# Shaping a minibinder against a clostridial nuclease

A tyrosine on one of the target's helices makes a hydrogen bond to the binder's tryptophan, beside a patch of greasy side chains. The target is a putative pre-16S rRNA nuclease from Clostridia, possibly a single domain of it, and the binder has 67 residues in two helices.

Target: MKRFLGIDYGDARTGIAITDALGITAQGLETINNKGSDKIILKRLDELFSQYDVDTIVIGRPINMNGTESERTETTDKFIHKLKCKYNNMKIEIIDERLTTVAAHKTMNFLDVNKYKKKNIVDTISAVYILETYLNKMKNS

Starting binder: DSELEKALRALERWAAEHIARNFKKIYDHMKEQGVTSPEEKQIYYDLMEEVVQYNDNILKQFLKANQ

Predicted starting complex, target first:
Amino acid sequence: MKRFLGIDYGDARTGIAITDALGITAQGLETINNKGSDKIILKRLDELFSQYDVDTIVIGRPINMNGTESERTETTDKFIHKLKCKYNNMKIEIIDERLTTVAAHKTMNFLDVNKYKKKNIVDTISAVYILETYLNKMKNS
Amino acid sequence: DSELEKALRALERWAAEHIARNFKKIYDHMKEQGVTSPEEKQIYYDLMEEVVQYNDNILKQFLKANQ
């Protein structure tokens, strides 16, 4: 069974989660400190794909709760396009970040209050919730 | 250090909840597949151990980042 890889894209930091080999669980893997460079993310993804047998990328798409797009939506959409172009043999699944649970939002908000020392963990946990949202959608379909 | 302690407790709670929900997912999947042999069950028990290890790694990363 191939793994799914979850992404919480950001221009400064990008959170990564991965499933187990059976695709049952979602685990936090790392945060990439990409520092405004999408190339750093893509290079790290190449390394991860050589280590793990991944066939699906699950990426969060931030959108305002009222359904309007933001600047973060636009930059994420540009990054998704780069993923599709580079990894054209992979399935790319997009998760509307409004679909995450209230518990996920509370956890993220609580951890974010303690910001400078904890930001890498928040991004990683966000990626876990994105990937779990996808897995739960698959189970219920 | 009070904020650090609060953040650590929150992360520990998150890890415990993550472990619990993923143990349930693993157990339910094992039942759905009709797994009965000890050898096949061990595959699922190994996944449960992986869940614990990933969460332990997150806690270790948090502690390192806040040294």
């Amino acid at each position: 069974m191939k793994r799914f890889l979850g992404i919480d894209y950001g221009d400064a930091r990008t959170g990564i989660a991965i499933t187990d080999a059976l695709g049952i669980t979602a685990q936090g893997l790392e945060t990439i400190n990409n520092k405004g460079s999408d190339k750093i993310i893509l290079k790290r993804l190449d390394e991860l794909f050589s280590q793990y047998d991944v066939d699906t990328i699950v990426i969060g798409r931030p959108i305002n709760m009222n359904g309007t797009e933001s600047e973060r939506t636009e930059t994420t959409d540009k990054f998704i396009h780069k993923l599709k172009c580079k990894y054209n043999n992979m399935k790319i699944e997009i998760i509307d970040e409004r679909l995450t649970t209230v518990a996920a939002h509370k956890t993220m908000n609580f951890l974010d209050v303690n910001k400078y020392k904890k930001k890498n963990i928040v991004d990683t946990i966000s990626a876990v919730y994105i990937l779990e949202t996808y897995l739960n959608k698959m189970k219920n379909s | 250090d009070s904020e650090l302690e609060k953040a650590l407790r929150a992360l520990e709670r998150w890890a415990a909840e993550h472990i619990a929900r993923n143990f349930k997912k693993i157990y339910d999947h094992m039942k759905e597949q009709g797994v009965t042999s000890p050898e096949e069950k061990q595959i699922y028990y190994d996944l449960m151990e992986e869940v614990v290890q990933y969460n332990d790694n997150i806690l270790k990363q948090f502690l390192k980042a806040n040294q």

All structures and binding effects here are computed by a model, not measured. Each mutant is built on, and compared with, the working design, the best so far.

## 1. K6→R/E32→F

What do two changes on the binder's first helix do?

Prediction: Binding is essentially unchanged. K6 lies against target F110, a contact arginine does not hold, and position 32 has no lasting partner either way. Neither change is kept.

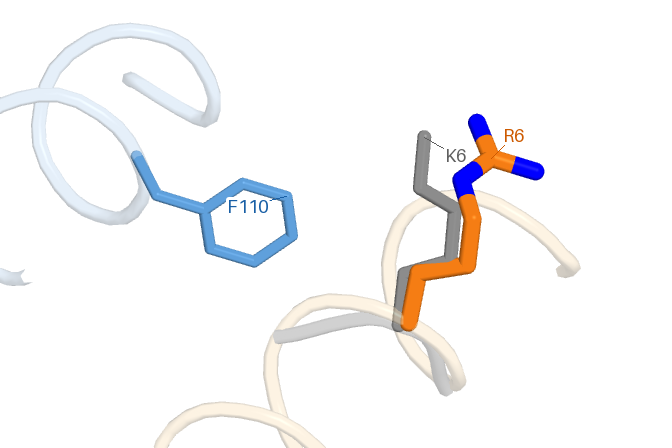
K6→R with target F110; in the close-ups, old side chains are gray, new ones orange and target residues blue. Each close-up shows one of several predicted models, with close polar atoms joined by dashes; the description keeps to bonds found in a majority of the models.

## 2. R21→A

What happens when this first-helix arginine becomes alanine?

Prediction: The effect is neutral. The salt bridge to target E132 disappears, while the second helix gains contacts with target Q27 and L29, which may compensate. R21 stays.

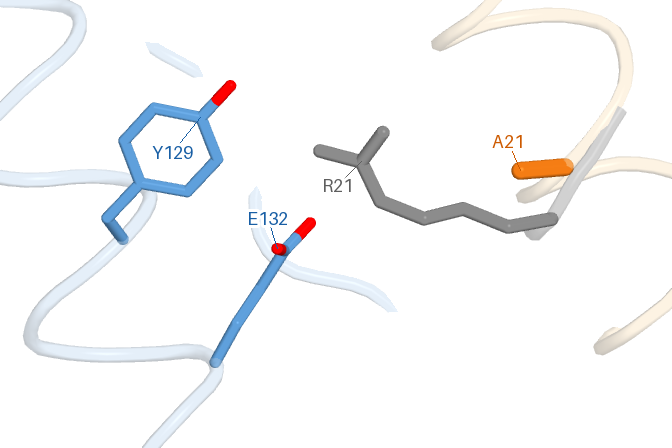
R21→A with target Y129 and E132.

## 3. L4→F/I58→L

What about a hydrophobic swap on each helix?

Prediction: The pair is predicted to improve binding, and becomes the working design. L4 only grazes target K118, whereas F4 rests against target K117. L58 keeps isoleucine's contact with target I121 and adds I125. Either could help by burying more nonpolar surface.

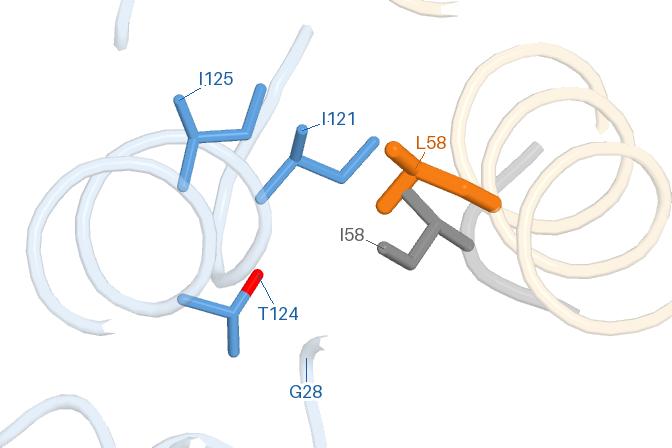
I58→L with target I121, T124 and I125.

## 4. D1→S

Does the charge on the binder's first residue matter?

Prediction: Hardly, by the model. D1 sits in the terminal loop and just brushes target K117, so serine has little to lose. D1 remains.

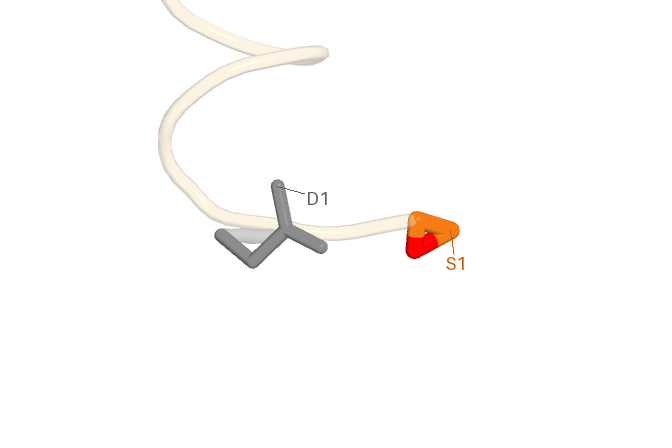
D1→S, with the old binder overlaid on the new pose and no target residue near enough to draw.

## 5. K25→Y/N66→D

How do a ring on the first helix and an acid ending the second fare?

Prediction: They perform like the working design and are dropped. Tyrosine, like lysine, only skims target I24 and N136. D66 gives up a hydrogen bond to the backbone of target K117, while binder D1 and F4 gain bonds to target Y116.

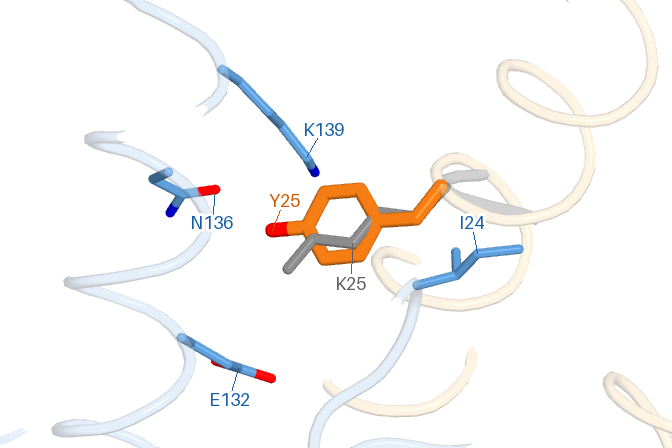
K25→Y with target I24, E132, N136 and K139.

## 6. E3→D

What if this early acid is one carbon shorter?

Prediction: Computed binding holds steady. Only a glancing contact with target N114 goes, suggesting a peripheral position. E3 stays.

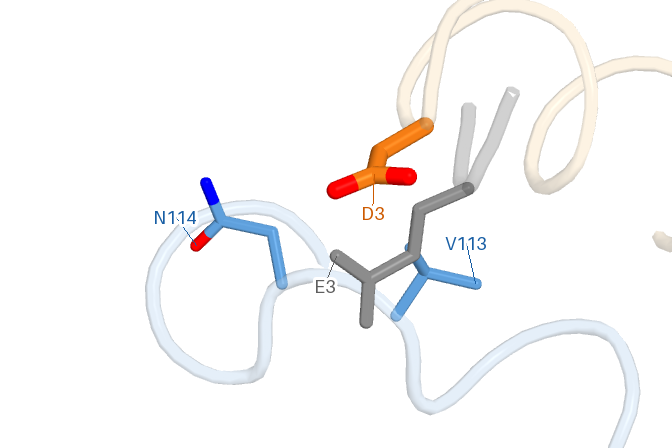
E3→D with target V113 and N114.

## 7. K25→R

Are lysine and arginine interchangeable here?

Prediction: Arginine outperforms lysine in silico and is carried forward. K25 makes only faint contacts, but R25 lies against target I24, forms a salt bridge with target E132 and hydrogen-bonds to target N136. Its broad guanidinium group can serve several partners at once, which probably explains the gain. Binder N22 also acquires bonds to target E132 and the A26 backbone.

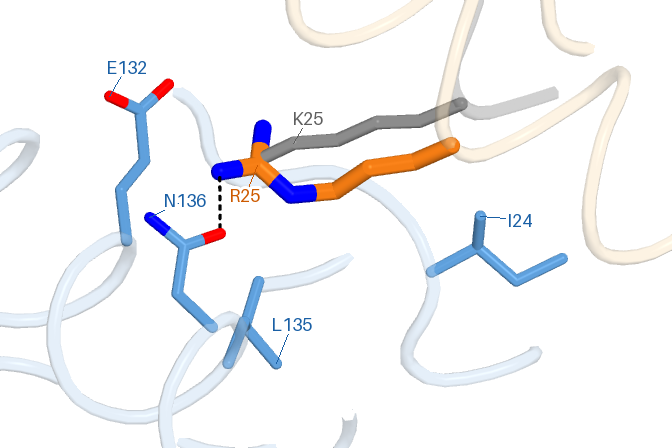
K25→R with target I24, E132 and N136.

## 8. L11→A/R21→E

What follows from trimming a leucine and reversing a charge on the first helix?

Prediction: The mutant is predicted to destabilize the complex and is discarded. A11 scarcely reaches target I121, which leucine covers, and E21 puts a negative charge beside target E132, replacing a salt bridge. Both are plausible costs, and this mutant cannot separate them.

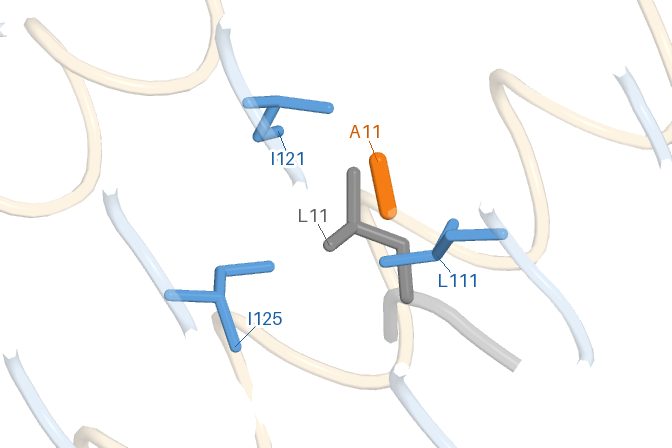
L11→A with target L111, I121 and I125.

## 9. R21→T

How does threonine do at position 21?

Prediction: The predicted effect is strongly negative, so R21 stays. The bridge to target E132 goes, as do both of binder N22's hydrogen bonds. Yet alanine lost that bridge harmlessly in an earlier background. Perhaps threonine, branched at its beta carbon and less suited to helices, disturbs its neighbors.

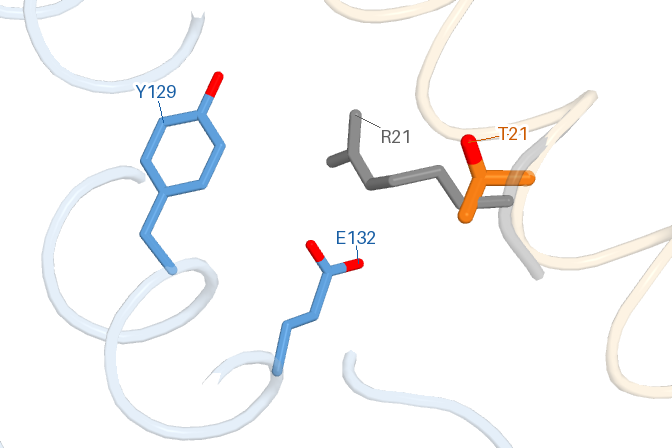
R21→T with target Y129 and E132.

## 10. L47→A/K60→D

What do a smaller side chain and a charge reversal do on the second helix?

Prediction: This mutant underperforms in silico and is set aside. A47 keeps leucine's contact with target D20 and adds L22, while position 60 has no stable partner before or after. These contacts do not explain the decline, though binder N22 again loses its hydrogen bonds.

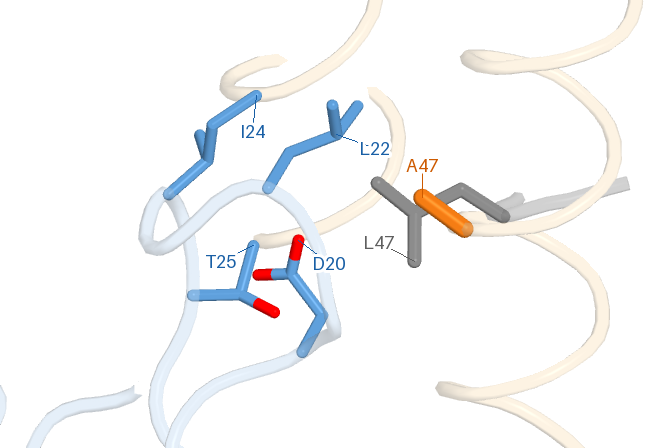
L47→A with target D20, L22, I24 and T25.

## 11. N22→W

What happens with tryptophan at this first-helix position?

Prediction: The mutant is much less likely to bind, by the model, and N22 stays. Tryptophan retains the contact with target T25 and the bond to the A26 backbone, but presses against target E132 instead of hydrogen-bonding to it. Binder R25 stops lying against E132, so the ring may be crowding this polar junction.

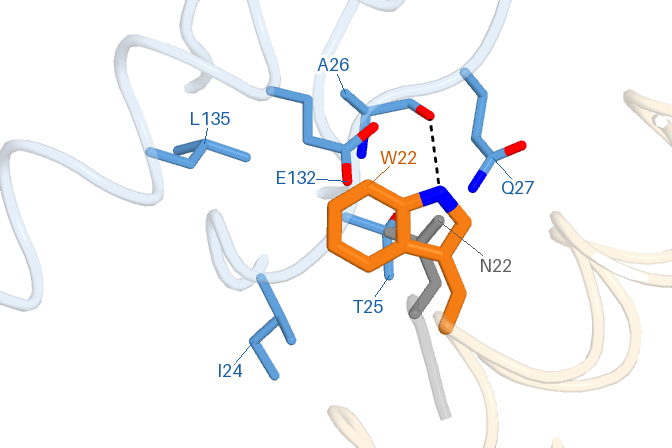
N22→W with target T25, A26 and E132.

## 12. E50→L

Does it matter whether this second-helix position is charged or greasy?

Prediction: No clear effect is computed. Both side chains merely skim target Q27, so leucine probably finds little to bury. E50 is retained.

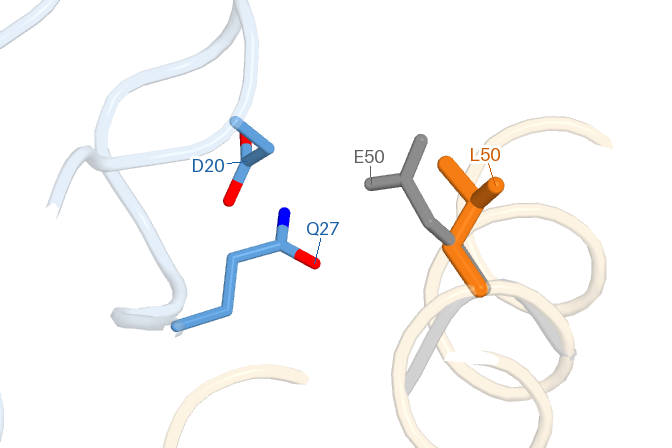
E50→L with target D20 and Q27.

## 13. N66→D

What does this change do alone?

Prediction: Modelled binding stays level, and N66 remains. Aspartate loses the contact with target Y116 and the bond to the K117 backbone, suggesting that these contacts at the helix tip contribute little.

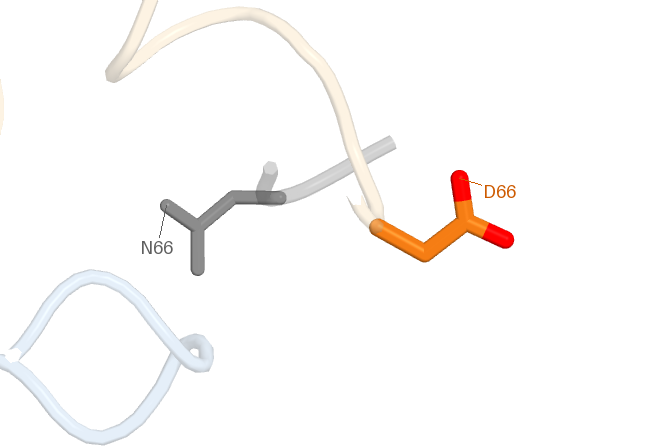
N66→D, with the old binder overlaid on the new pose and no target residue near enough to draw.

## 14. F62→M

How does methionine compare with this second-helix ring?

Prediction: The two are about even in silico. Methionine loses target Y116 but still covers I121, so a flexible hydrophobic chain seems sufficient. F62 stays.

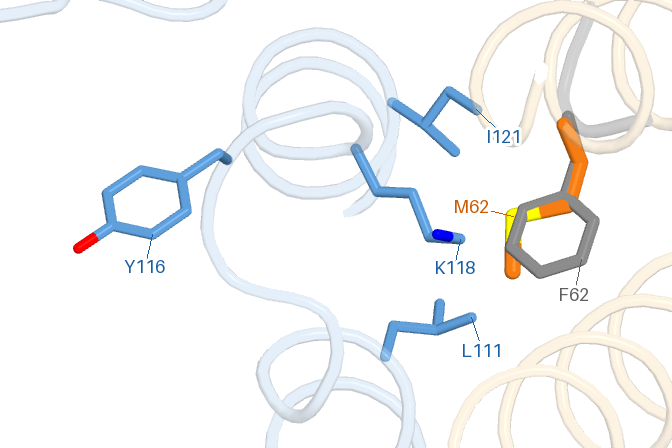
F62→M with target Y116 and I121.

## 15. R25→W/I26→P

What do tryptophan and proline do side by side in the first helix?

Prediction: They are predicted to impair binding, and neither is kept. W25 spreads over target I24, E132, L135 and K139, but forfeits arginine's salt bridge and its bond to target N136. P26 holds target T25 and adds I24, yet proline lacks the backbone hydrogen a helix needs. Either change could be responsible.

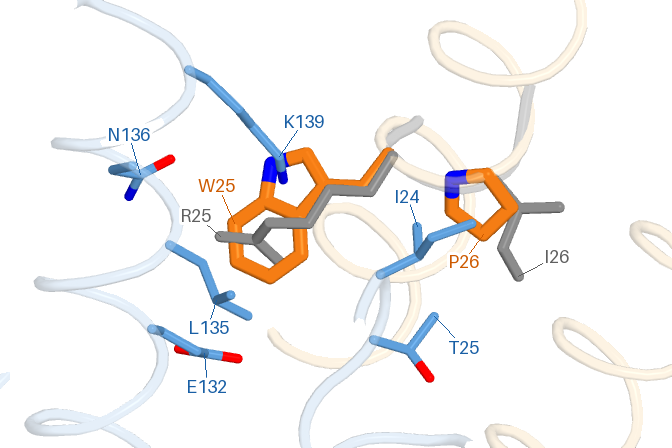
R25→W/I26→P with target I24, T25, E132 and N136.

## 16. N22→S/L47→A

What if one side chain shrinks on each helix?

Prediction: The predicted effect is positive, and both changes enter the working design. S22 still touches target T25 but trades its bonds to target A26 and E132 for one to Q27. A47 meets target L22 as well as D20. Binder H18 also bonds to target Q27, while binder R21 loses its salt bridge.

Smaller side chains may let the helices settle against the target's loop and strand. Since L47→A also appears in mutant 10, its value may depend on its companion; neither change is tested alone.

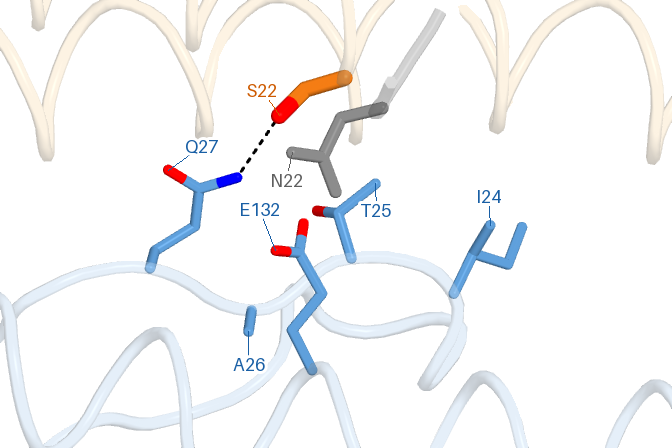
N22→S with target T25, A26, Q27 and E132.

## 17. E3→Y/L11→I

What about a ring and a leucine isomer early in the first helix?

Prediction: The computed effect is negligible, and both are dropped. Y3 turns a faint touch on target N114 into a firmer contact, while I11 covers target I121 just as leucine does.

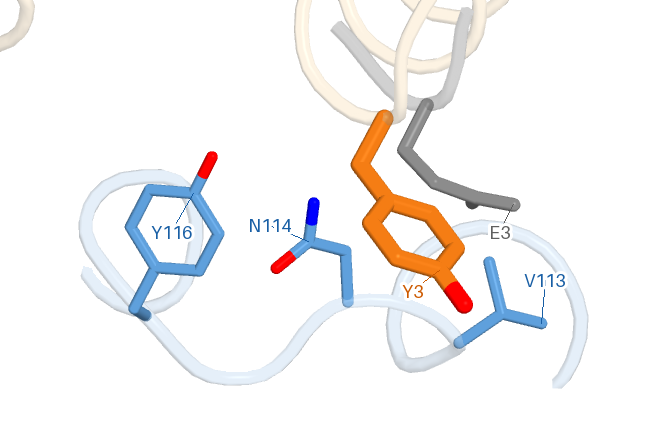
E3→Y with target V113, N114 and Y116.

## 18. L58→I

What happens when isoleucine returns?

Prediction: The model sees little difference, so L58 stays. Both isomers meet target I121, with isoleucine exchanging target T124 for G28. This hints that L4→F matters in mutant 3, although the background has since changed.

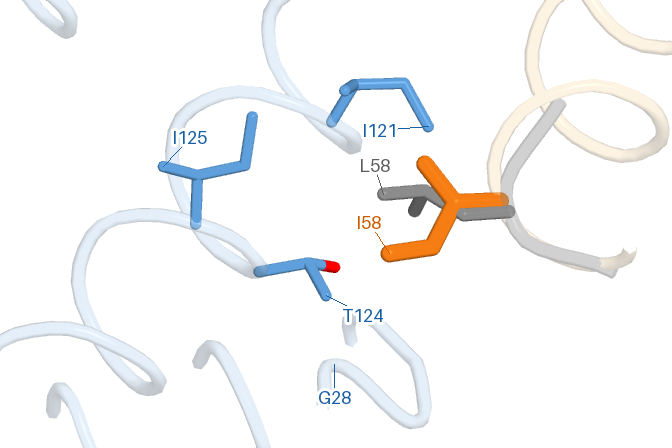
L58→I with target G28, I121 and T124.

## The final design

The best design is mutant 16, carrying L4→F/N22→S/K25→R/L47→A/I58→L. It far outperforms the starting binder in silico, and its interface is predicted with confidence.

Final binder: DSEFEKALRALERWAAEHIARSFKRIYDHMKEQGVTSPEEKQIYYDAMEEVVQYNDNLLKQFLKANQ

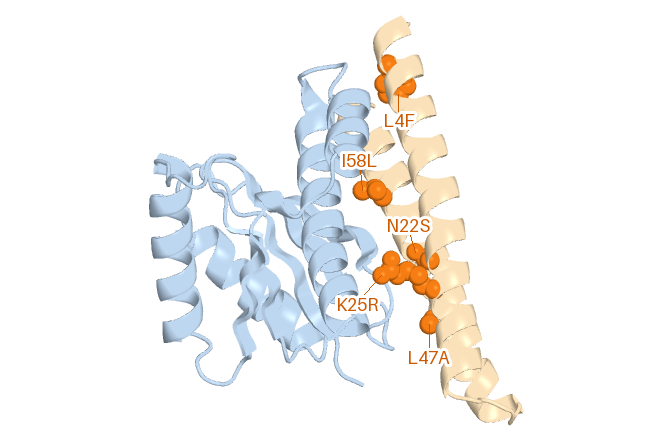
The whole final complex, with the target pale blue, the binder pale orange and side chains that differ from the start as orange spheres.

## What does this target want?

The predictions favor hydrophobic cover on the target's helices. Binder L11, L58 and F62 surround target I121, and similar greasy side chains are tolerated there. Binder W14, never varied, lies against target T107, I125 and V128 and bonds to Y129.

Along the target's loop and strand, the models favor small residues at binder positions 22 and 47 together. Binder H18, S22 and N55 hydrogen-bond to target Q27, while binder I26, H29, I43 and Y44 cover target L22 and I24. The clearest single predicted gain is arginine at binder position 25, pairing with target E132 and N136.

The predictions argue most strongly against threonine at binder position 21 and tryptophan at 22. They also disfavor L11→A/R21→E, L47→A/K60→D and R25→W/I26→P, though only as pairs.